# A minibinder for RNA polymerase subunit sigma-70

The target is RNA polymerase subunit sigma-70 from Eubacteriales, possibly a single domain of it.

Target sequence: MEDGKIIAMFFERNESALKAVSQKYGGLCYTVSDNILHNAEDSKECVNDTMLKAWNTIPPQKPKSLSAYLAKIARNLALDKYRFYHRKKRSCFTEILEEAEEIFISEDSVEQEAYRKEIVNAINKFLGKLSDKKRRIFLGRYWFCESVSDLAKKYKSSENAVSVTLSRTRRELKDYLRKEGFDIG

Starting binder: MSDEEIKKFIDENAEAFKSGDIDAMKKFIDEFKEKFPDVDYDKFWKLLSKSEAGINFILMFLKRIFR

Folding the sequences together gives this model.
């Protein structure tokens, strides 16, 4: 099947285009992916994701070379998966420690028995104001060592959305604790 | 799985939480996930908040959140 016809089928939202493009360009996308990943199952996954990405971007994209367009998508997805594997080799604590901030300037205040309980009670009140989804993402990340990727899968969100939620919630908690009178830096 | 079993597990790790030993805290999290795979985060947090050992655990991690 000619590339022009495959692209026309994409514009018509004809799902038969997915079979046609996979039959014609699946081998190319696999080779591009495998050159980066060197793993058959990961490369097959990348090919499938490439075809879905093309389906979701054509239209409005109208590539002059369908093979070049698909190869670029496959390469970018394979590189993303490769970078994910490098992150996953590190422990969850190491990842959290690299993100950690030096936030407690007055450790004497934290060591006081009643003051420590008051901070935890304030955190509990703050967490109670969050939606169930936001609260579980925040707890999972910072006290259960879940990765952003795993949280995104678990709560059916993008990694970017999870990262934004975590960043905003961190700032909100810091502001809340300072407003409540706690010295947290 | 009972709240008392979870609380006992938390209390058995109390000295690790006071010392701030990062390796001990990593072991605690891994062991907890293995022992209590069905306990959700809200329940675990609630139990932590009610024990002295759990308060130490919460506060040791809190330093890592803020910048």
């Amino acid at each position: 099947m000619e590339d022009g016809k495959i692209i026309a089928m994409f514009f018509e939202r004809n799902e038969s285009a997915l079979k046609a493009v996979s039959q014609k360009y699946g081998g190319l996308c696999y080779t591009v992916s495998d050159n980066i990943l060197h793993n058959a199952e990961d490369s097959k996954e990348c090919v499938n994701d490439t075809m879905l990405k093309a389906w979701n971007t054509i239209p409005p994209q109208k590539p002059k070379s369908l093979s070049a367009y698909l190869a670029k998508i496959a390469r970018n997805l394979a590189l993303d998966k490769y970078r994910f594997y490098h992150r996953k080799k590190r422990s969850c604590f190491t990842e959290i420690l690299e993100e950690a901030e030096e936030i407690f300037i007055s450790e004497d205040s934290v060591e006081q028995e009643a003051y420590r309980k008051e901070i935890v009670n304030a955190i509990n009140k703050f967490l109670g104001k969050l939606s169930d989804k936001k609260r579980r993402i925040f707890l999972g990340r910072y006290w259960f060592c879940e990765s952003v990727s795993d949280l995104a899968k678990k709560y059916k969100s993008s990694e970017n959305a999870v990262s934004v939620t975590l960043s905003r919630t961190r700032r909100e908690l810091k502001d809340y604790l300072r407003k409540e009178g706690f010295d947290i830096g | 799985m009972s709240d008392e079993e979870i609380k006992k597990f938390i209390d058995e790790n109390a000295e690790a939480f006071k010392s701030g030993d990062i390796d001990a805290m990593k072991k605690f999290i891994d062991e907890f996930k293995e022992k209590f795979p069905d306990v959700d985060y809200d329940k675990f947090w609630k139990l932590l908040s009610k024990s002295e050992a759990g308060i130490n655990f919460i506060l040791m991690f809190l330093k890592r959140i803020f910048r």

All structures here are computed, and every change in binding reflects how a structure prediction model judges the interface, not a measurement.

## The surface around target W143 and F144

Step 1 makes the substitutions D40N and I58L, and predicted affinity decreases sharply. In the starting design, our first baseline, the binder's loop residue D40 only grazes target R136. I58, in helix 4, rests on target V120 and W143 and forms a backbone hydrogen bond with W143. Leucine branches differently and may fit less well, but the variant has no reliable pose in which to check this.

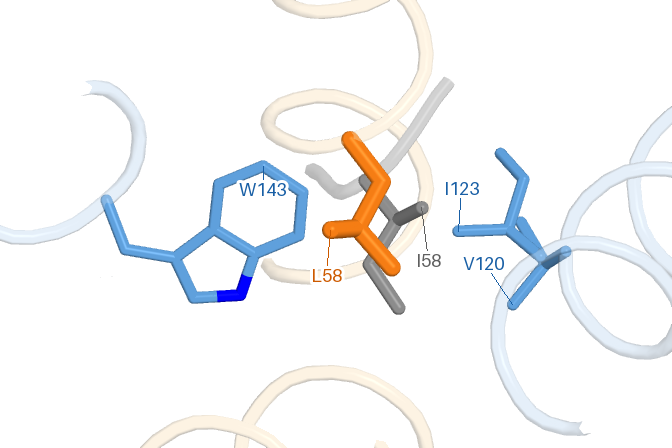
I58L beside target V120, I123 and W143, with the old side chain in gray, the new one in orange and target residues in blue. The close-ups each come from a single predicted structure, whose polar contacts are dashed; only those that persist from model to model count as bonds in the text.

Step 2 combines F32Y, Y41F, E52K and F57V, giving a poorer predicted binder. In the baseline, binder F32 lies against target F144, F57 against W143, and E52 near the like-charged E113. Y41, in helix 3, covers target L139, G140 and F144 and hydrogen-bonds to E146. Losing its hydroxyl and the ring at 57 could outweigh any relief of charge repulsion, though no dependable pose emerges.

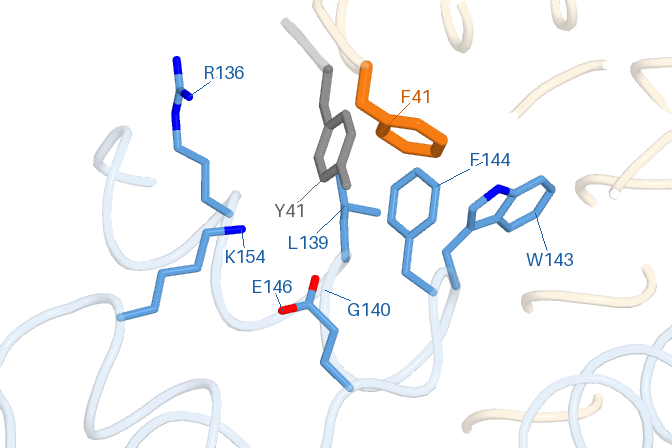
Y41F among target residues including L139, G140, F144 and E146.

In step 3, W45E and S49T are expected to hurt. Binder W45 spreads over target I123, L127, L139 and W143, and both it and S49 hydrogen-bond to target N124. The model cannot place this variant with confidence. A plausible cause is that glutamate replaces a broad ring with a charge on a hydrophobic patch.

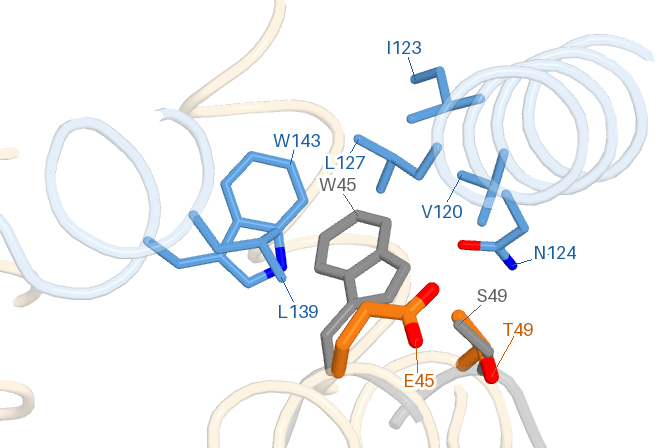
W45E and S49T near target I123, N124, L127, L139 and W143.

## Helix 4 and the flank of helix 3

Step 4 introduces I55V, I58L, I65W and F66L, and predicted affinity decreases. Binder I55 lies along target R116, K117 and V120, whereas valine hardly reaches V120. L58 keeps the old packing but loses the backbone hydrogen bond.

The pose also shifts. Position 65 leaves target F138, Y142, W143 and R170 for L97 and A100, while position 66 leaves the pocket around L173, K174, L177 and I184 for F104, I105 and V110. Tryptophan may be too bulky for the original site, but it is not tested alone.

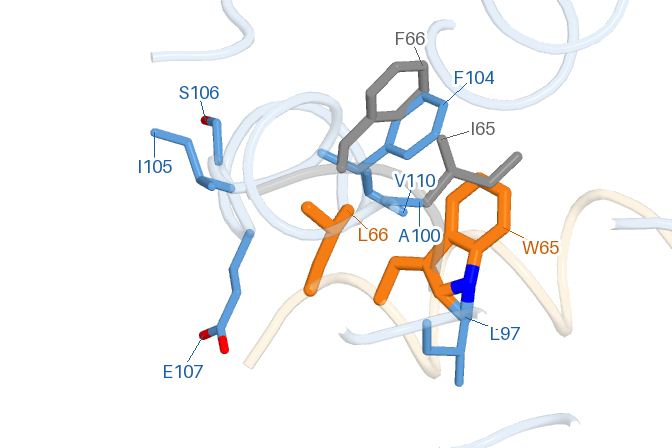
F66L and I65W, with the old binder laid onto the new pose, near target L97, A100, F104, I105 and V110.

With D40R, D42W, F44Y and I65A, step 5 yields a poorer predicted binder. Binder D42 forms salt bridges with target R135 and R136, F44 touches F144, and I65 sits beside Y142 and W143. Arginine at 40 would bring positive charge toward R136, and alanine would leave space at 65. Without a trustworthy pose, both remain conjectures.

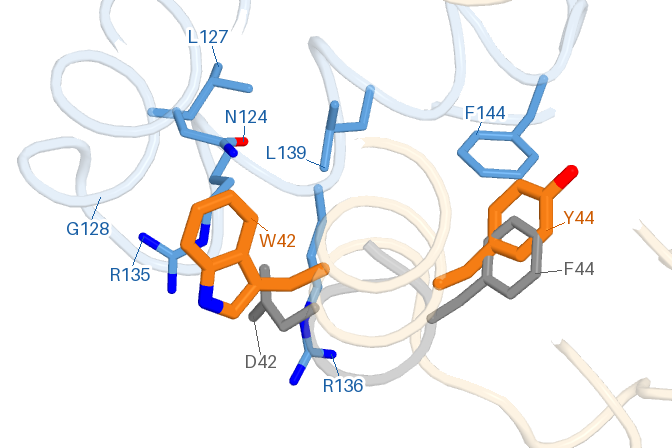
D42W and F44Y near target R135, R136, L139 and F144.

Step 6 tries Y41M and I55V, which are expected to hurt. Methionine keeps target L139, G140 and F144 and adds R136, but gives up the hydrogen bond to E146. Valine retains only V120, and binder I58 loses its backbone hydrogen bond. Both a polar partner at 41 and reach at 55 may matter.

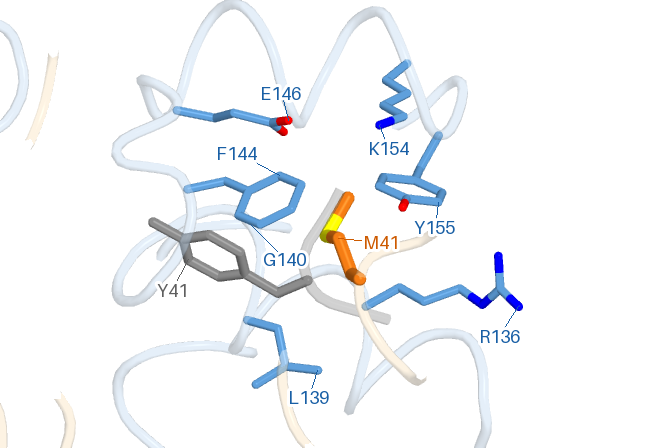
Y41M beside target R136, L139, G140, F144 and E146.

In step 7, D42L and F66L increase predicted affinity and become part of the baseline. Binder L42 trades salt bridges for packing against target R135 and R136. Exposed salt bridges often contribute little, and arginine's long stem offers leucine a nonpolar surface. L66 keeps target L173, K174 and I184 but lets go of I103 and L177. F66L also appeared in step 4, so its effect there cannot be read from that group's result.

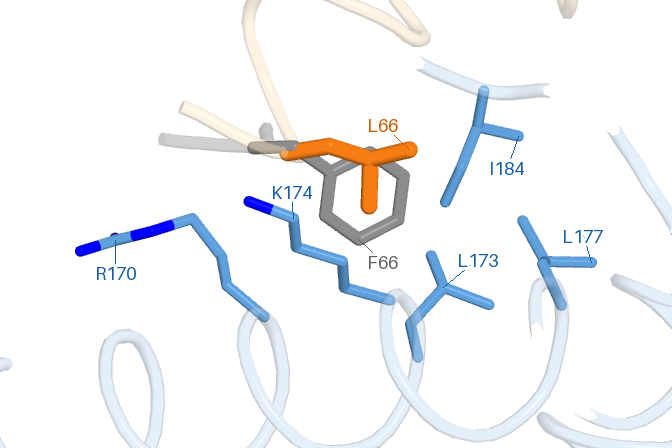
F66L, with the old binder laid onto the new pose, among target R170, L173, K174, L177 and I184.

Step 8, E15D with L59I, leaves predicted affinity essentially unchanged, and neither is kept. Binder position 15, in helix 1, has no lasting target contact. I59 loses target F104 but holds R116, I119 and V120, so this site seems to accept either isomer.

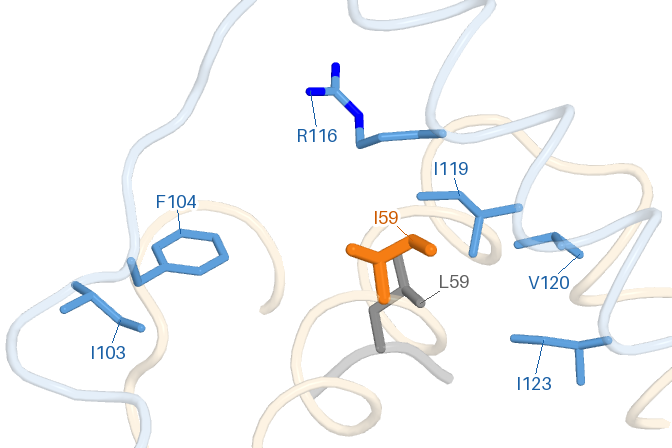
L59I near target F104, R116, I119 and V120.

## Helices 2 and 3 along target F144 and E146

Step 9 pairs E15D with I29V and produces a better predicted binder, so both are carried forward. D15 remains out of steady contact, and binder position 29, in helix 2, meets target F144 and C145 before and after. The previous step makes I29V the likelier contributor, but the contacts do not explain the gain.

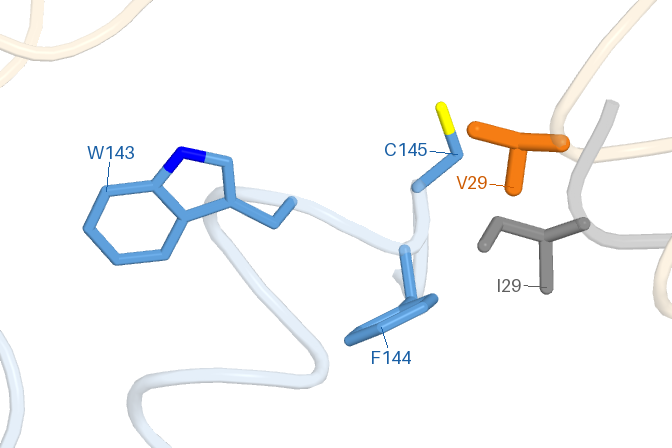
I29V beside target W143, F144 and C145.

Step 10 adds E5D, Y41N, L59I and F61K. Predicted affinity increases, and all four enter the baseline. Binder N41 preserves the hydrogen bond to target E146, which methionine lacked, and adds one to the backbone of R136. K61 leaves target F93 but stays on W143, I59 loses V120, and position 5 remains uninvolved.

The pose shifts too, bringing binder F44 and L62 onto target W143 while S49 loses its bond to N124. The benefit may come from this reseating as much as from any one side chain.

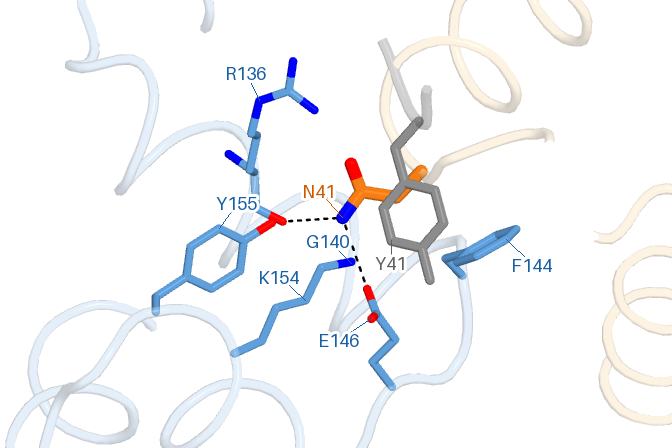
Y41N near target R136, G140, F144 and E146.

## The hydrophobic patch around target I123

Step 11, W45F with L62A, gives a poorer predicted binder. Binder F45 loses target I123 and the hydrogen bond to N124, although it gains F144. L62, in helix 4, nestles among target I123, W143, L177 and I184, where alanine makes only glancing contact. Shrinking both probably leaves the patch underfilled.

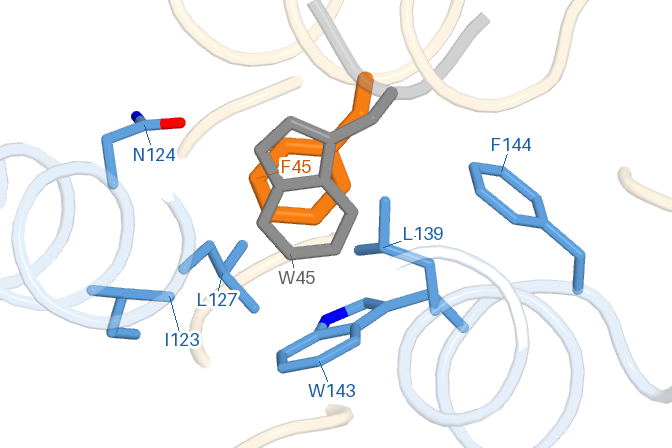
W45F among target I123, N124, L127, L139, W143 and F144.

In step 12, K18R, F44L, E52R and I58V cause a large decrease in predicted affinity. Binder R52 turns repulsion from target E113 into a salt bridge, V58 keeps isoleucine's contacts, and position 18 has no steady partner. However, L44 loses target W143, and binder F32 and K33 come off F144. Looser packing on these target rings may be responsible, and the new salt bridge does not rescue the combination.

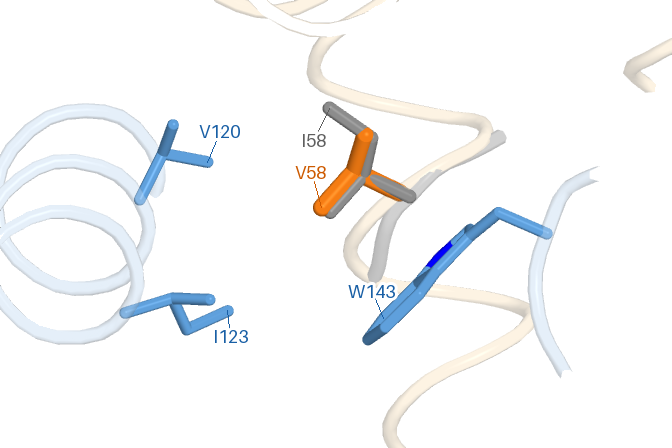
I58V beside target V120, I123 and W143.

Step 13 brings K18D, W45P, S49V and L62W, which are expected to hurt badly. Binder K18 and S49 have little or no target contact, whereas W45 and L62 both cover target I123 and W143. Proline removes the ring and can disrupt helix 3, while tryptophan may overfill the site at 62. No credible pose is available to confirm either idea.

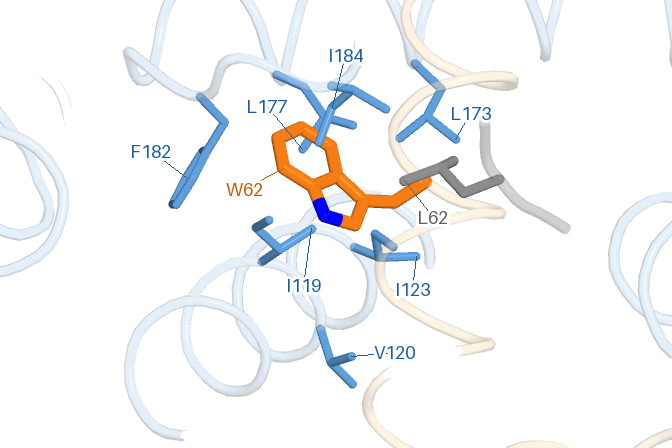
L62W, with the variant laid onto the earlier design's pose, near target I123, L173, L177 and I184.

## Target R170, K174 and N124

Step 14 makes F32L and L66Y, and the resulting better predicted binder becomes the baseline. Binder Y66 keeps target K174 and I184, adds packing on R170, and hydrogen-bonds to the backbones of R170 and K174. A ring with a polar tip seems suited to this partly polar pocket. L32 only brushes target F144, but binder L48 now meets that ring and K33 gains a salt bridge to E146, so tyrosine cannot take sole credit.

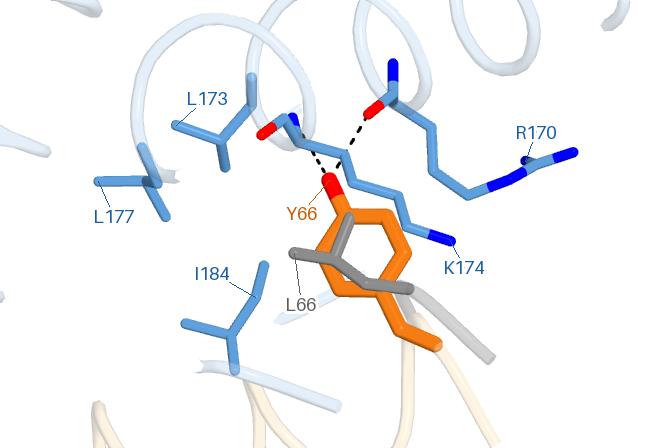
L66Y among target R170, L173, K174, L177 and I184.

Step 15 tests W45F with K50Q, and predicted affinity holds about level, so the baseline stays. Binder position 50 has no steady contact. F45 keeps the hydrophobic patch, this time including target I123, and adds F144. Its hydrogen bond to N124 disappears, but binder S49 supplies one. This points to L62A as the main problem in step 11, though the baselines differ.

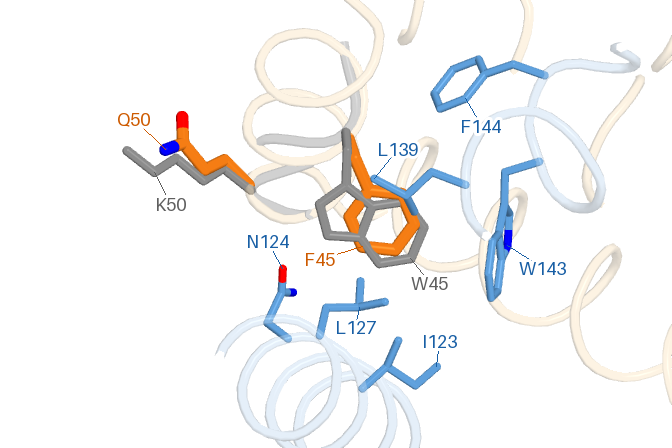
W45F and K50Q, shown with target I123, N124, L127, L139, W143 and F144.

## The complete interface

The best design comes from step 14 and is a far better predicted binder than the start, with a confidently modelled interface. It carries E5D, E15D, I29V, F32L, Y41N, D42L, L59I, F61K and L66Y.

Final binder: MSDEDIKKFIDENADAFKSGDIDAMKKFVDELKEKFPDVDNLKFWKLLSKSEAGINFIIMKLKRIYR

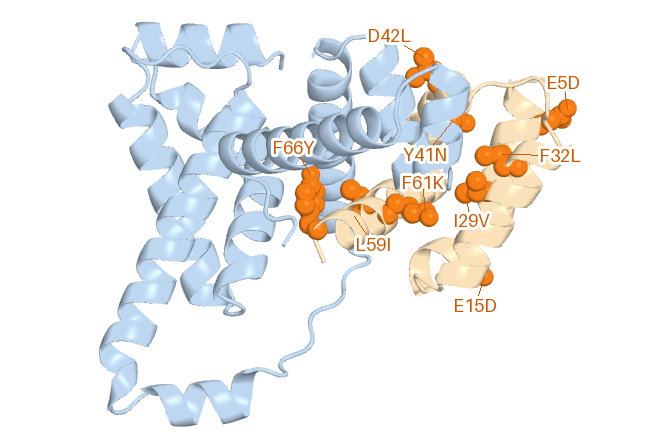
The final complex, with the target in pale blue, the binder in pale orange and side chains that differ from the start as orange spheres.

The predictions favor a hydrophobic core built on binder helices 3 and 4. It has tryptophan or phenylalanine at 45 over target I123, L127 and L139, leucine at 62, and isoleucines at 55 and 58 against target V120. Binder F57 and I65 help surround target W143, while V29, F44 and L48 cover F144.

At the edges, the favored designs offer target E146 a hydrogen-bonding residue at 41 and a lysine at 33. They also place leucine at 42 against target R135 and R136, and tyrosine at 66 beside R170 and K174.

The predictions argue against charge or proline at 45, much smaller or bulkier residues at 62 and 65, shortening I55, and dropping the polar group at 41. Since the substitutions come in groups, each of these preferences remains an inference.